# Reshaping an antibody against a 2'-5' RNA ligase family protein

The binder covers a mostly helical surface of a 2'-5' RNA ligase family protein from a candidate division Zixibacteria bacterium. A helix near the N terminus presents charged and nonpolar side chains, and a later helix and adjoining loop complete the site.

Target: MYGIVSELPDPYYQIVEDIWDELERECGLSGIKAAPIPHFSWHVAEQYDINKSAQIIEELASGTSPFRVRTGGIAVFTGENPIIQIPVVRTGEINSLHERIWNAIQPAAKNMVEDFESAHWIPHISLAYPDVDRDNLNCAMQLLAFRDFRWHFNINSISLIGNEIDHEAERVFKIEFGK

Starting antibody Fv: VH: QVQLQESGPGLVAPSQSLSITCTVSGFSLSTYSVNWVRQPPGKGLEWLGMISGKGKTEYNSALKSRLSISKDNSKSQVFLKMNSLHTDDTARYYCARGDIRLLAYWGQGTTVTVSS VL: DIVLTQSPASLSASVGETVTITCRASGNIKYRLAWYQQKQGKSPQLLVYYARLLGDGVPSRFSGSGSGTQYSLKINSLQPDDFGSYYCQHYKKEYTFGGGTKLEIK

Predicted complex (target, then binder):
Amino acid sequence: MYGIVSELPDPYYQIVEDIWDELERECGLSGIKAAPIPHFSWHVAEQYDINKSAQIIEELASGTSPFRVRTGGIAVFTGENPIIQIPVVRTGEINSLHERIWNAIQPAAKNMVEDFESAHWIPHISLAYPDVDRDNLNCAMQLLAFRDFRWHFNINSISLIGNEIDHEAERVFKIEFGK
Amino acid sequence: QVQLQESGPGLVAPSQSLSITCTVSGFSLSTYSVNWVRQPPGKGLEWLGMISGKGKTEYNSALKSRLSISKDNSKSQVFLKMNSLHTDDTARYYCARGDIRLLAYWGQGTTVTVSS
Amino acid sequence: DIVLTQSPASLSASVGETVTITCRASGNIKYRLAWYQQKQGKSPQLLVYYARLLGDGVPSRFSGSGSGTQYSLKINSLQPDDFGSYYCQHYKKEYTFGGGTKLEIK
Repeated sequence: MYGIVSELPDPYYQIVEDIWDELERECGLSGIKAAPIPHFSWHVAEQYDINKSAQIIEELASGTSPFRVRTGGIAVFTGENPIIQIPVVRTGEINSLHERIWNAIQPAAKNMVEDFESAHWIPHISLAYPDVDRDNLNCAMQLLAFRDFRWHFNINSISLIGNEIDHEAERVFKIEFGK
Repeated sequence: QVQLQESGPGLVAPSQSLSITCTVSGFSLSTYSVNWVRQPPGKGLEWLGMISGKGKTEYNSALKSRLSISKDNSKSQVFLKMNSLHTDDTARYYCARGDIRLLAYWGQGTTVTVSS
Repeated sequence: DIVLTQSPASLSASVGETVTITCRASGNIKYRLAWYQQKQGKSPQLLVYYARLLGDGVPSRFSGSGSGTQYSLKINSLQPDDFGSYYCQHYKKEYTFGGGTKLEIK
């Protein structure tokens, strides 16, 4: 499983790493560390043609200037395996770049995850999954819910990250925005 | 509101043990860590150790052999014990709540003097 | 262990001046640095965390900067209440404080 993502800039990258460590230490939550790169995803698929994807993303990134992203609060995606996450606000700039990525990447992607299509897409930074359960959810929410997650920061790159089954996720490429 | 208050013996003889209690309110000890920091008169801050929400302890490696941190969640109390006191252990002792590894909430501190 | 070297050890300045104090780490702490203010007889107060983020209620005349091993706290337009001691702290592994900077009125 692979994703076209934006990595969090410093110091938010380190803040998320430290949240992950605290959730493991305090609540026993460690599943998120299979993808140890703080990010939010634009597009997710089982496979990408790496060279074609890099070409597409280089063209998109060269035409994109760094822009501000905002987050708001803490939220849970519900289900059998809940996801605790920080929602990213869908601004005009976020929606515009998402549409450009989604339309351009189609020829390079195989078995896309439809949850990332614009009508369903809820951009987010994952804090805990897939090991959230009834025994640890309250611990995680007590640790997180009273903290300030109203962040704003500039993003300046698009990455392809992913992994084979049972391996940690790795950065395949990272392409910086234009100036 | 988040509050921490230290209570200690004031005066202790060398070679004896120090016991300080941190009483907290406005948050759960089962979720948040509590850290101990001391400050000798006219000197800087020195981290001593911490106890996590789940009871895991970490100590300043230079003092580890003399320190013990414990807590009672039901009483909202954290305990610092230091053995084999020297006059150099004279300091103001603080407890502080950890919040994603930062110390935003501090007690007033309590002064401990180690003297014959 | 990572050692913090804070400089200067003391500094005299007038109200309205701008001052900068520095904190050098012996190894890369990658933004895991906080700044605290301690007025005489009081508990420390968090000013800056993760090198650049202001604590709640901290005036914008305070700012943090730096990366890697080199960090700074800048205080613009000093106010009477700004005089006191300043400590940097890393939290990469253990919590370690710098030696402090005493800021005195000139």

All structures and binding effects here come from computation, and none has been measured. Numbering runs sequentially along each chain. Antibody residues are marked heavy or light, and unmarked residues belong to the target. Each candidate is compared with the incumbent, the best design so far.

## The charged contacts

What does light Arg32Asn/Arg52Phe/Tyr91Trp do?

Prediction: Binding is expected to be much weaker. Light Arg32 forms salt bridges with Glu17 and Asp18, whereas asparagine offers only a hydrogen bond to Asp18. Light Trp91 also bonds to Asp18, and light Phe52 trades a bond to the Asp10 backbone for contact with Pro11. These neutral contacts probably cannot replace the charge pairing.

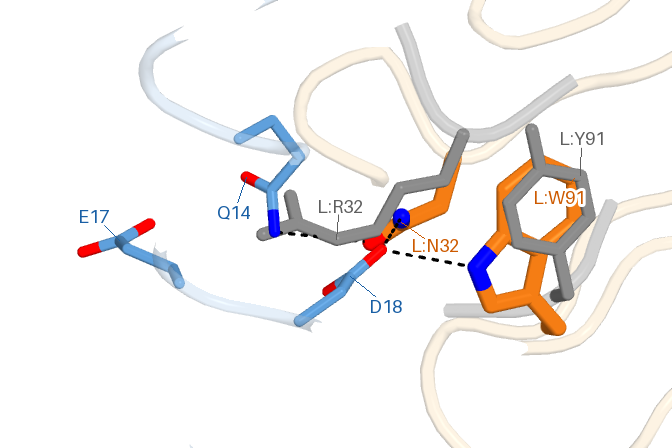
Light Arg32Asn/Tyr91Trp near Gln14, Glu17 and Asp18, with old side chains gray, new ones orange and target residues blue. Here and below, any dashes link polar atoms that lie close in one sampled model; a bond that most other predictions lack is treated as absent in the text.

How does heavy Asp99Leu/Ile100Val with light Lys30Gly fare?

Prediction: Predicted binding is reduced. Heavy Leu99 rests against Arg147 but cannot form the aspartate's salt bridge, and the shorter heavy Val100 no longer reaches Ile19. Either loss could matter, while light position 30 only grazes Gln14 before and after.

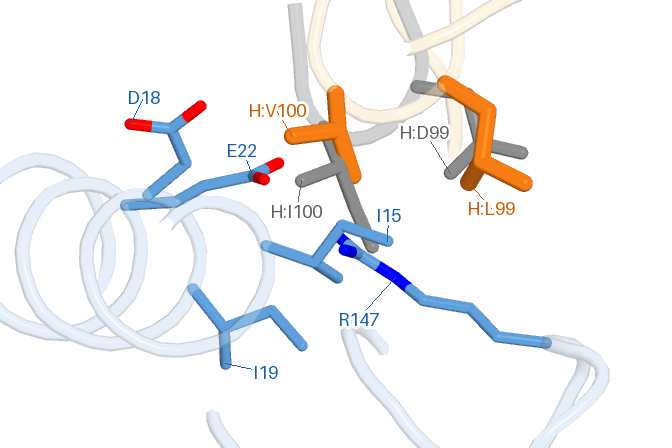
Heavy Asp99Leu/Ile100Val near Ile19 and Arg147.

## The edges of the site

What follows from heavy Gly53Val/Lys54Thr/Lys56Ile?

Prediction: This candidate is predicted to bind more tightly and becomes the incumbent. Heavy Val53 adds a side chain against Glu26 and Leu143, heavy Thr54 maintains hydrogen bonding to Glu26, and heavy Ile56 settles against Arg25, which the lysine hardly reached. Closer packing and less positive charge beside that arginine may both help.

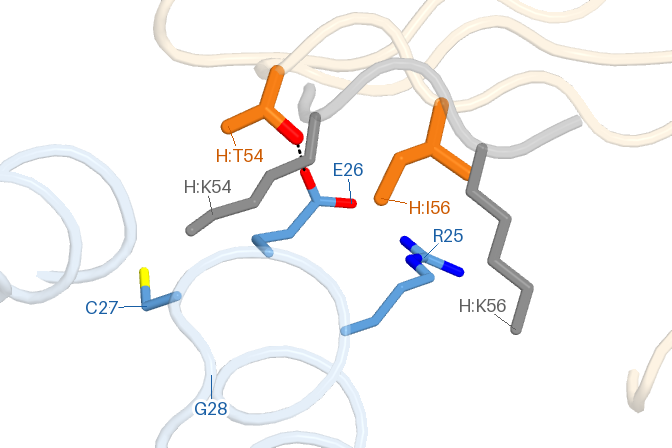
Heavy Lys54Thr/Lys56Ile beside Arg25 and Glu26.

What about heavy Thr31Ser/Tyr32Phe with light Tyr31Leu?

Prediction: Predicted binding is improved, and these changes are kept. Heavy Ser31 hydrogen-bonds to the side chain and backbone of Gln142, while heavy Phe32 takes over contact with Phe146 from heavy Thr31, pairing two nonpolar rings. Light Leu31 still covers Asp10, Pro11 and Gln14 without the tyrosine's bond to Asp10. No single change can be credited.

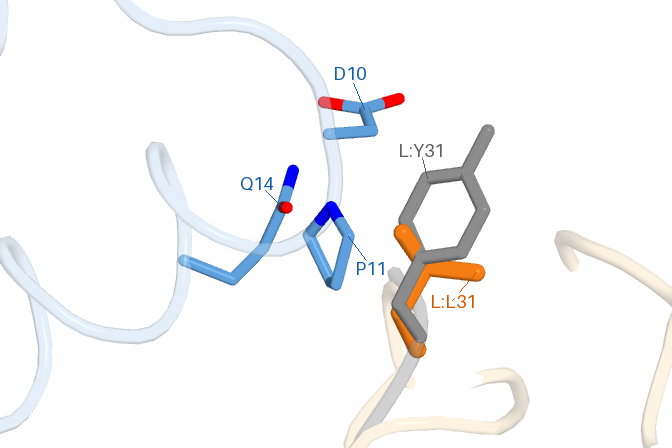
Light Tyr31Leu beside Asp10, Pro11 and Gln14.

## Along the N-terminal helix and across to Phe146

How does heavy Thr54Ser with light Arg32Leu/Tyr50His compare?

Prediction: The changes are predicted to weaken binding sharply. Heavy Ser54 preserves the Glu26 contacts, pointing suspicion at the light chain. Light Leu32 lies against Pro11, Gln14 and Ile15 without the salt bridges, and light His50 lacks the tyrosine's hydrogen bond to Asp18. The acidic patch loses its partners.

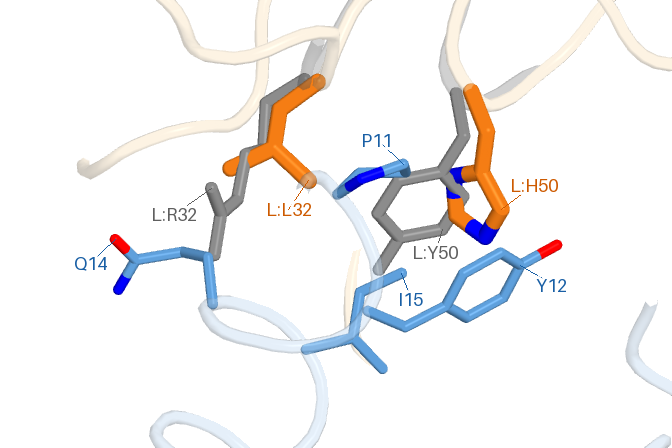
Light Arg32Leu/Tyr50His near Pro11, Tyr12, Gln14 and Ile15, with the old binder laid onto the new pose.

What happens with heavy Ser31Ala/Phe32Ala and light Leu53Val?

Prediction: Predicted binding is far weaker. The alanines have neither a hydroxyl for Gln142 nor a ring for Phe146, and make no stable contact. Light Val53 keeps Pro11 but loses Tyr12, so both ends of the site are less well covered.

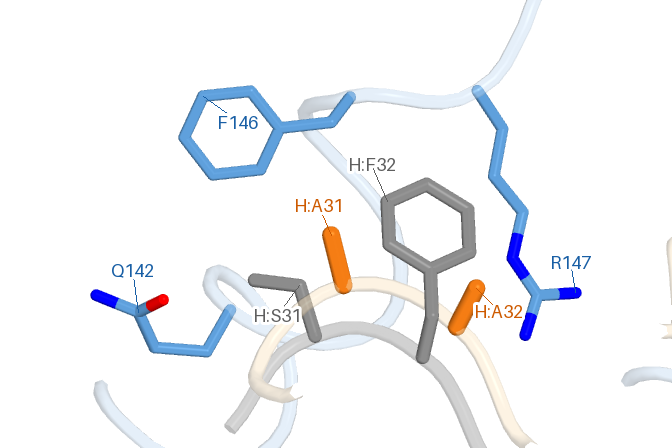
Heavy Ser31Ala/Phe32Ala near Gln142, Phe146 and Arg147.

What is the effect of heavy Ser30Met/Ser31Leu with light Leu31Ile?

Prediction: The combination is predicted to be harmful. Heavy Leu31 touches Gln142 and Phe146, but the serine's hydrogen bonds disappear, as does the contact between heavy Phe32 and Phe146. This seems the likelier cause, since light Ile31 retains the leucine's contacts and heavy position 30 is hardly engaged either way.

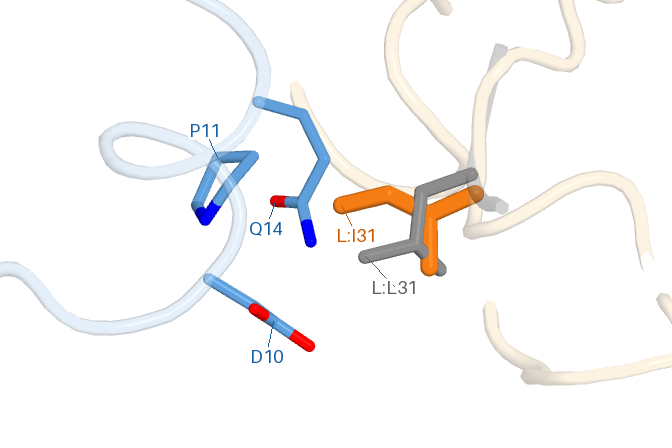
Light Leu31Ile beside Asp10, Pro11 and Gln14.

Where does heavy Phe32Asn/Asp99Ser with light Arg32Gly lead?

Prediction: The candidate is predicted to bind much more weakly. Heavy Asn32 leaves Phe146, heavy Ser99 only brushes Arg147, and light Gly32 has nothing to offer Glu17 or Asp18. The salt bridge from heavy Glu58 to Arg25 also goes, so the damage probably has several sources.

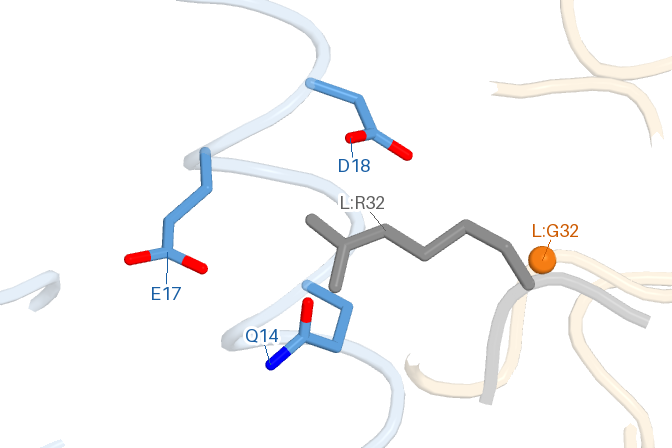
Light Arg32Gly near Gln14, Glu17 and Asp18.

And heavy Ser31Asn/Asp99Thr with light Arg32Gly?

Prediction: Predicted binding is greatly reduced. Heavy Asn31 keeps the Gln142 hydrogen bonds and adds contact with Phe146. However, heavy Thr99 and light Gly32 cannot form salt bridges, and heavy Glu58 again loses Arg25. Those missing charge pairs are the likelier explanation.

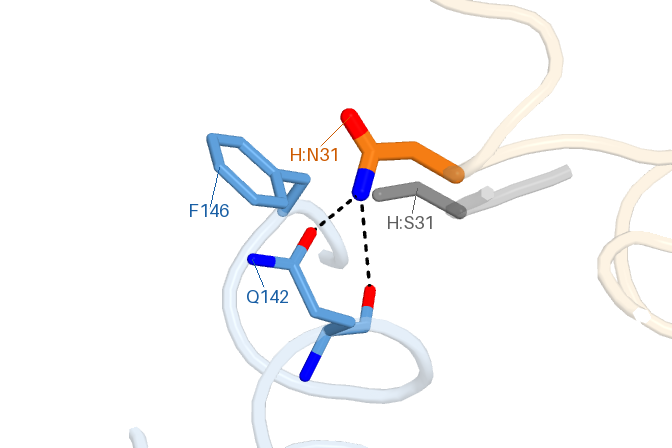
Heavy Ser31Asn beside Gln142 and Phe146.

## Around Glu26 and the central loops

What comes of heavy Ser52Tyr/Val53Tyr with light Arg52Pro?

Prediction: Binding is expected to weaken greatly. Heavy Tyr52 exchanges the serine's hydrogen bond to Glu26 for one to Arg25, heavy Tyr53 extends to Cys139 and Gln142, and light Pro52 meets Pro11. Meanwhile heavy Thr54 loses its backbone bond to Glu26, and heavy Ile56 leaves Arg25. Adjacent large rings may crowd the loop.

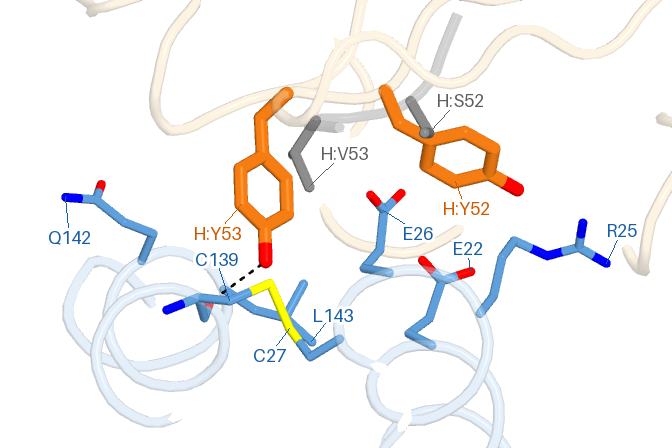
Heavy Ser52Tyr/Val53Tyr near Arg25, Glu26, Cys139, Gln142 and Leu143.

How does heavy Ala104Asp with light Tyr91Phe/Lys92Tyr perform?

Prediction: Predicted binding is stronger, making this the incumbent. The contacts do not explain why. Light Phe91 just grazes Asp18, the other new residues make no steady contact, and heavy Ile100 eases away from Asp18 and Arg147.

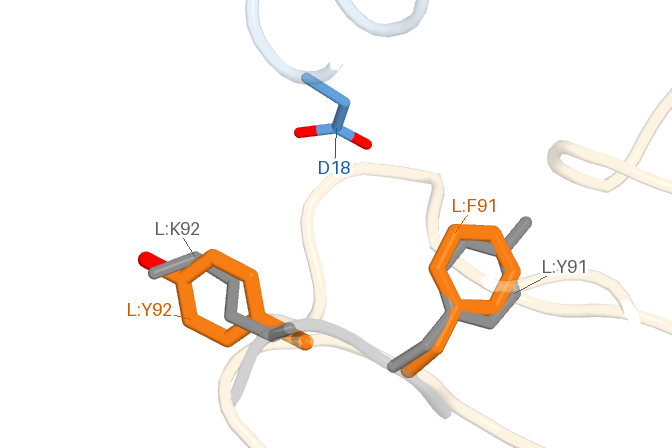
Light Tyr91Phe/Lys92Tyr near Asp18.

What do heavy Ser30Gln/Ile100Phe and light Leu53Tyr do?

Prediction: They are predicted to weaken binding substantially. Heavy Phe100 presses against Ile19, Glu22, Leu143 and Arg147, where isoleucine sits loosely. Light Tyr53 keeps Pro11 and Tyr12, and heavy Gln30 remains marginal. The contacts leave the decline unexplained, a reminder that touching more need not mean fitting better.

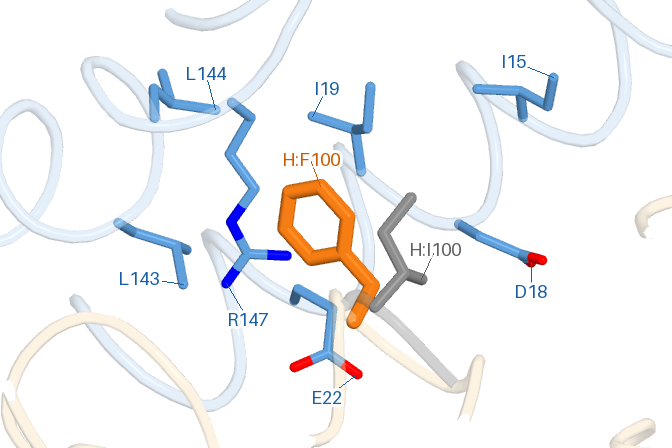
Heavy Ile100Phe among Ile19, Glu22, Leu143 and Arg147.

## Both flanks of the interface

What results from heavy Ser30His/Glu58Val with light Tyr50Pro?

Prediction: Predicted binding is much weaker, and the pose is too uncertain to assign contacts. Valine cannot reproduce the salt bridge from heavy Glu58 to Arg25. Proline lacks the ring and hydroxyl that light Tyr50 lays across Pro11, Gln14, Ile15 and Asp18. Both are plausible causes.

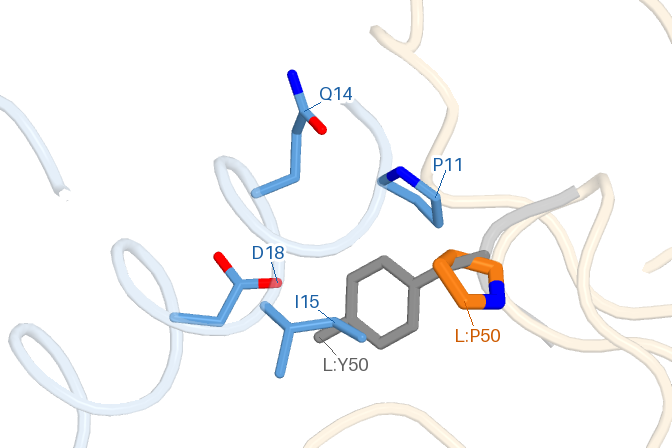
Light Tyr50Pro near Pro11, Gln14, Ile15 and Asp18, with the variant laid onto the incumbent's pose.

What about heavy Phe32Met/Val53Tyr/Ile100Tyr?

Prediction: Predicted binding is essentially unchanged, and the incumbent stays. Heavy Tyr53 again reaches Gln142 and bonds to the Cys139 backbone, while heavy Met32 and heavy Tyr100 touch the target only faintly. Heavy Ser31 loses its Gln142 bonds but meets Phe146, so gains and losses may cancel. Heavy Tyr53 can evidently be accommodated when heavy Ser52 remains.

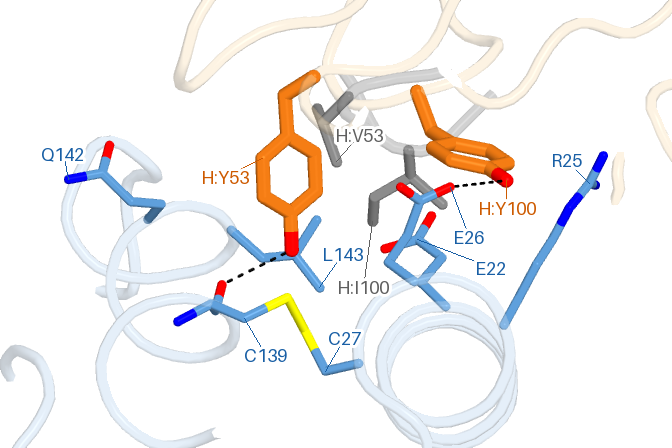
Heavy Val53Tyr/Ile100Tyr near Glu22, Arg25, Glu26, Cys139, Gln142 and Leu143.

How does heavy Ser31Leu with light Tyr50Arg/Leu53Ile fare?

Prediction: This candidate is predicted to bind far more weakly. Light Arg50 and heavy Arg101 gain salt bridges to Asp18, but light position 50 gives up Pro11 and Gln14, and light Ile53 loses Tyr12. Heavy Leu31 meets Phe146 without bonding to Gln142. Extra charge pairing apparently cannot offset the lost fit.

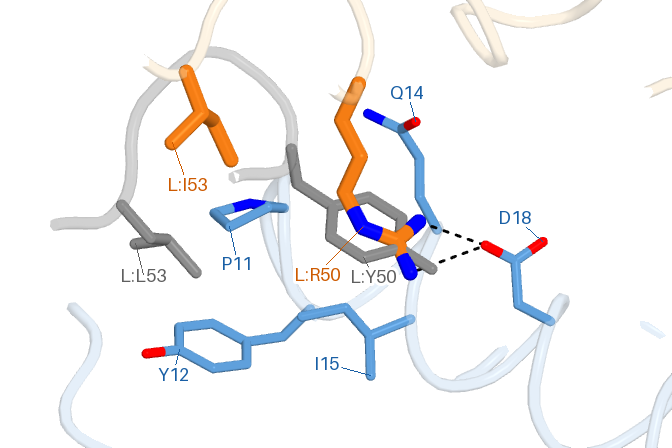
Light Tyr50Arg/Leu53Ile near Pro11, Tyr12, Gln14, Ile15 and Asp18.

What follows from light Arg32Asn/Tyr50Met/Leu53Ala?

Prediction: Predicted binding is sharply reduced, with no reliable pose to inspect. The changes remove the charge facing Glu17 and Asp18, the ring across Ile15 and most of the side chain covering Tyr12, probably leaving little grip on this helix.

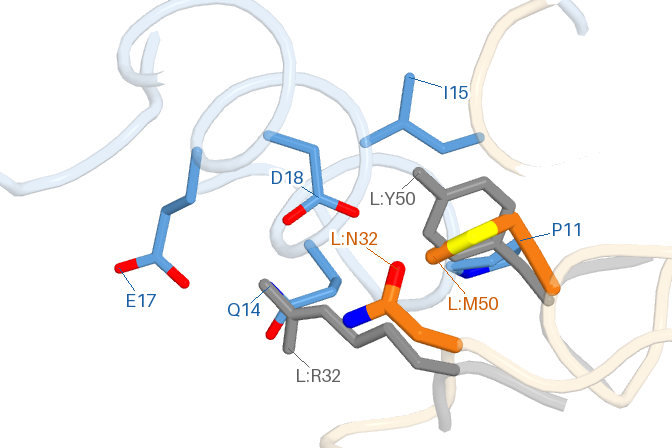
Light Arg32Asn/Tyr50Met near Pro11, Gln14, Ile15, Glu17 and Asp18.

## What this target wants

The best design carries heavy Thr31Ser/Tyr32Phe/Gly53Val/Lys54Thr/Lys56Ile/Ala104Asp and light Tyr31Leu/Tyr91Phe/Lys92Tyr. It is predicted to bind much more tightly than the starting antibody, with a confidently modelled interface.

Final antibody Fv: VH: QVQLQESGPGLVAPSQSLSITCTVSGFSLSSFSVNWVRQPPGKGLEWLGMISVTGITEYNSALKSRLSISKDNSKSQVFLKMNSLHTDDTARYYCARGDIRLLDYWGQGTTVTVSS VL: DIVLTQSPASLSASVGETVTITCRASGNIKLRLAWYQQKQGKSPQLLVYYARLLGDGVPSRFSGSGSGTQYSLKINSLQPDDFGSYYCQHFYKEYTFGGGTKLEIK

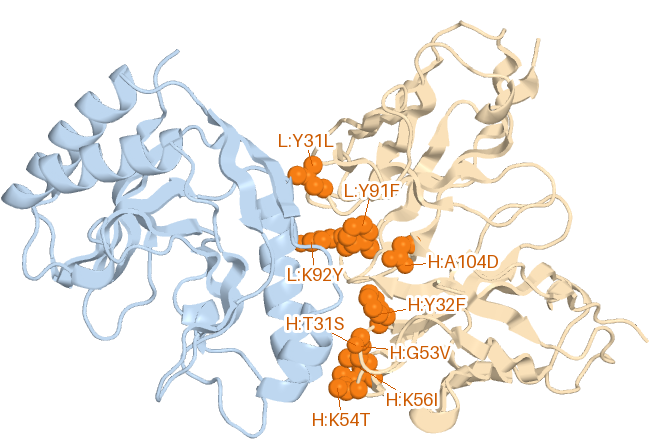
The final complex, with the target pale blue, the binder pale orange and side chains that differ from the start as orange spheres.

Because changes come in groups, preferences at single positions are inferences. The predictions favor complementary charges: light Arg32 for Glu17 and Asp18, heavy Asp99 for Arg147, and heavy Glu58 for Arg25. Around Pro11, they favor light Tyr50, which combines broad packing with a hydrogen bond to Asp18, flanked by light Leu31 and light Leu53.

Around Glu26, they favor small hydrogen-bonding side chains at heavy 52 and 54, with nonpolar ones at heavy 53 and 56. Heavy Ser31 suits Gln142 and heavy Phe32 suits Phe146, although a candidate that loosens both holds level with heavy Tyr53 present.

The predictions argue against neutralizing the salt bridges, replacing light Tyr50 or light Leu53, putting a small side chain at heavy 32, or placing large rings at both heavy 52 and 53.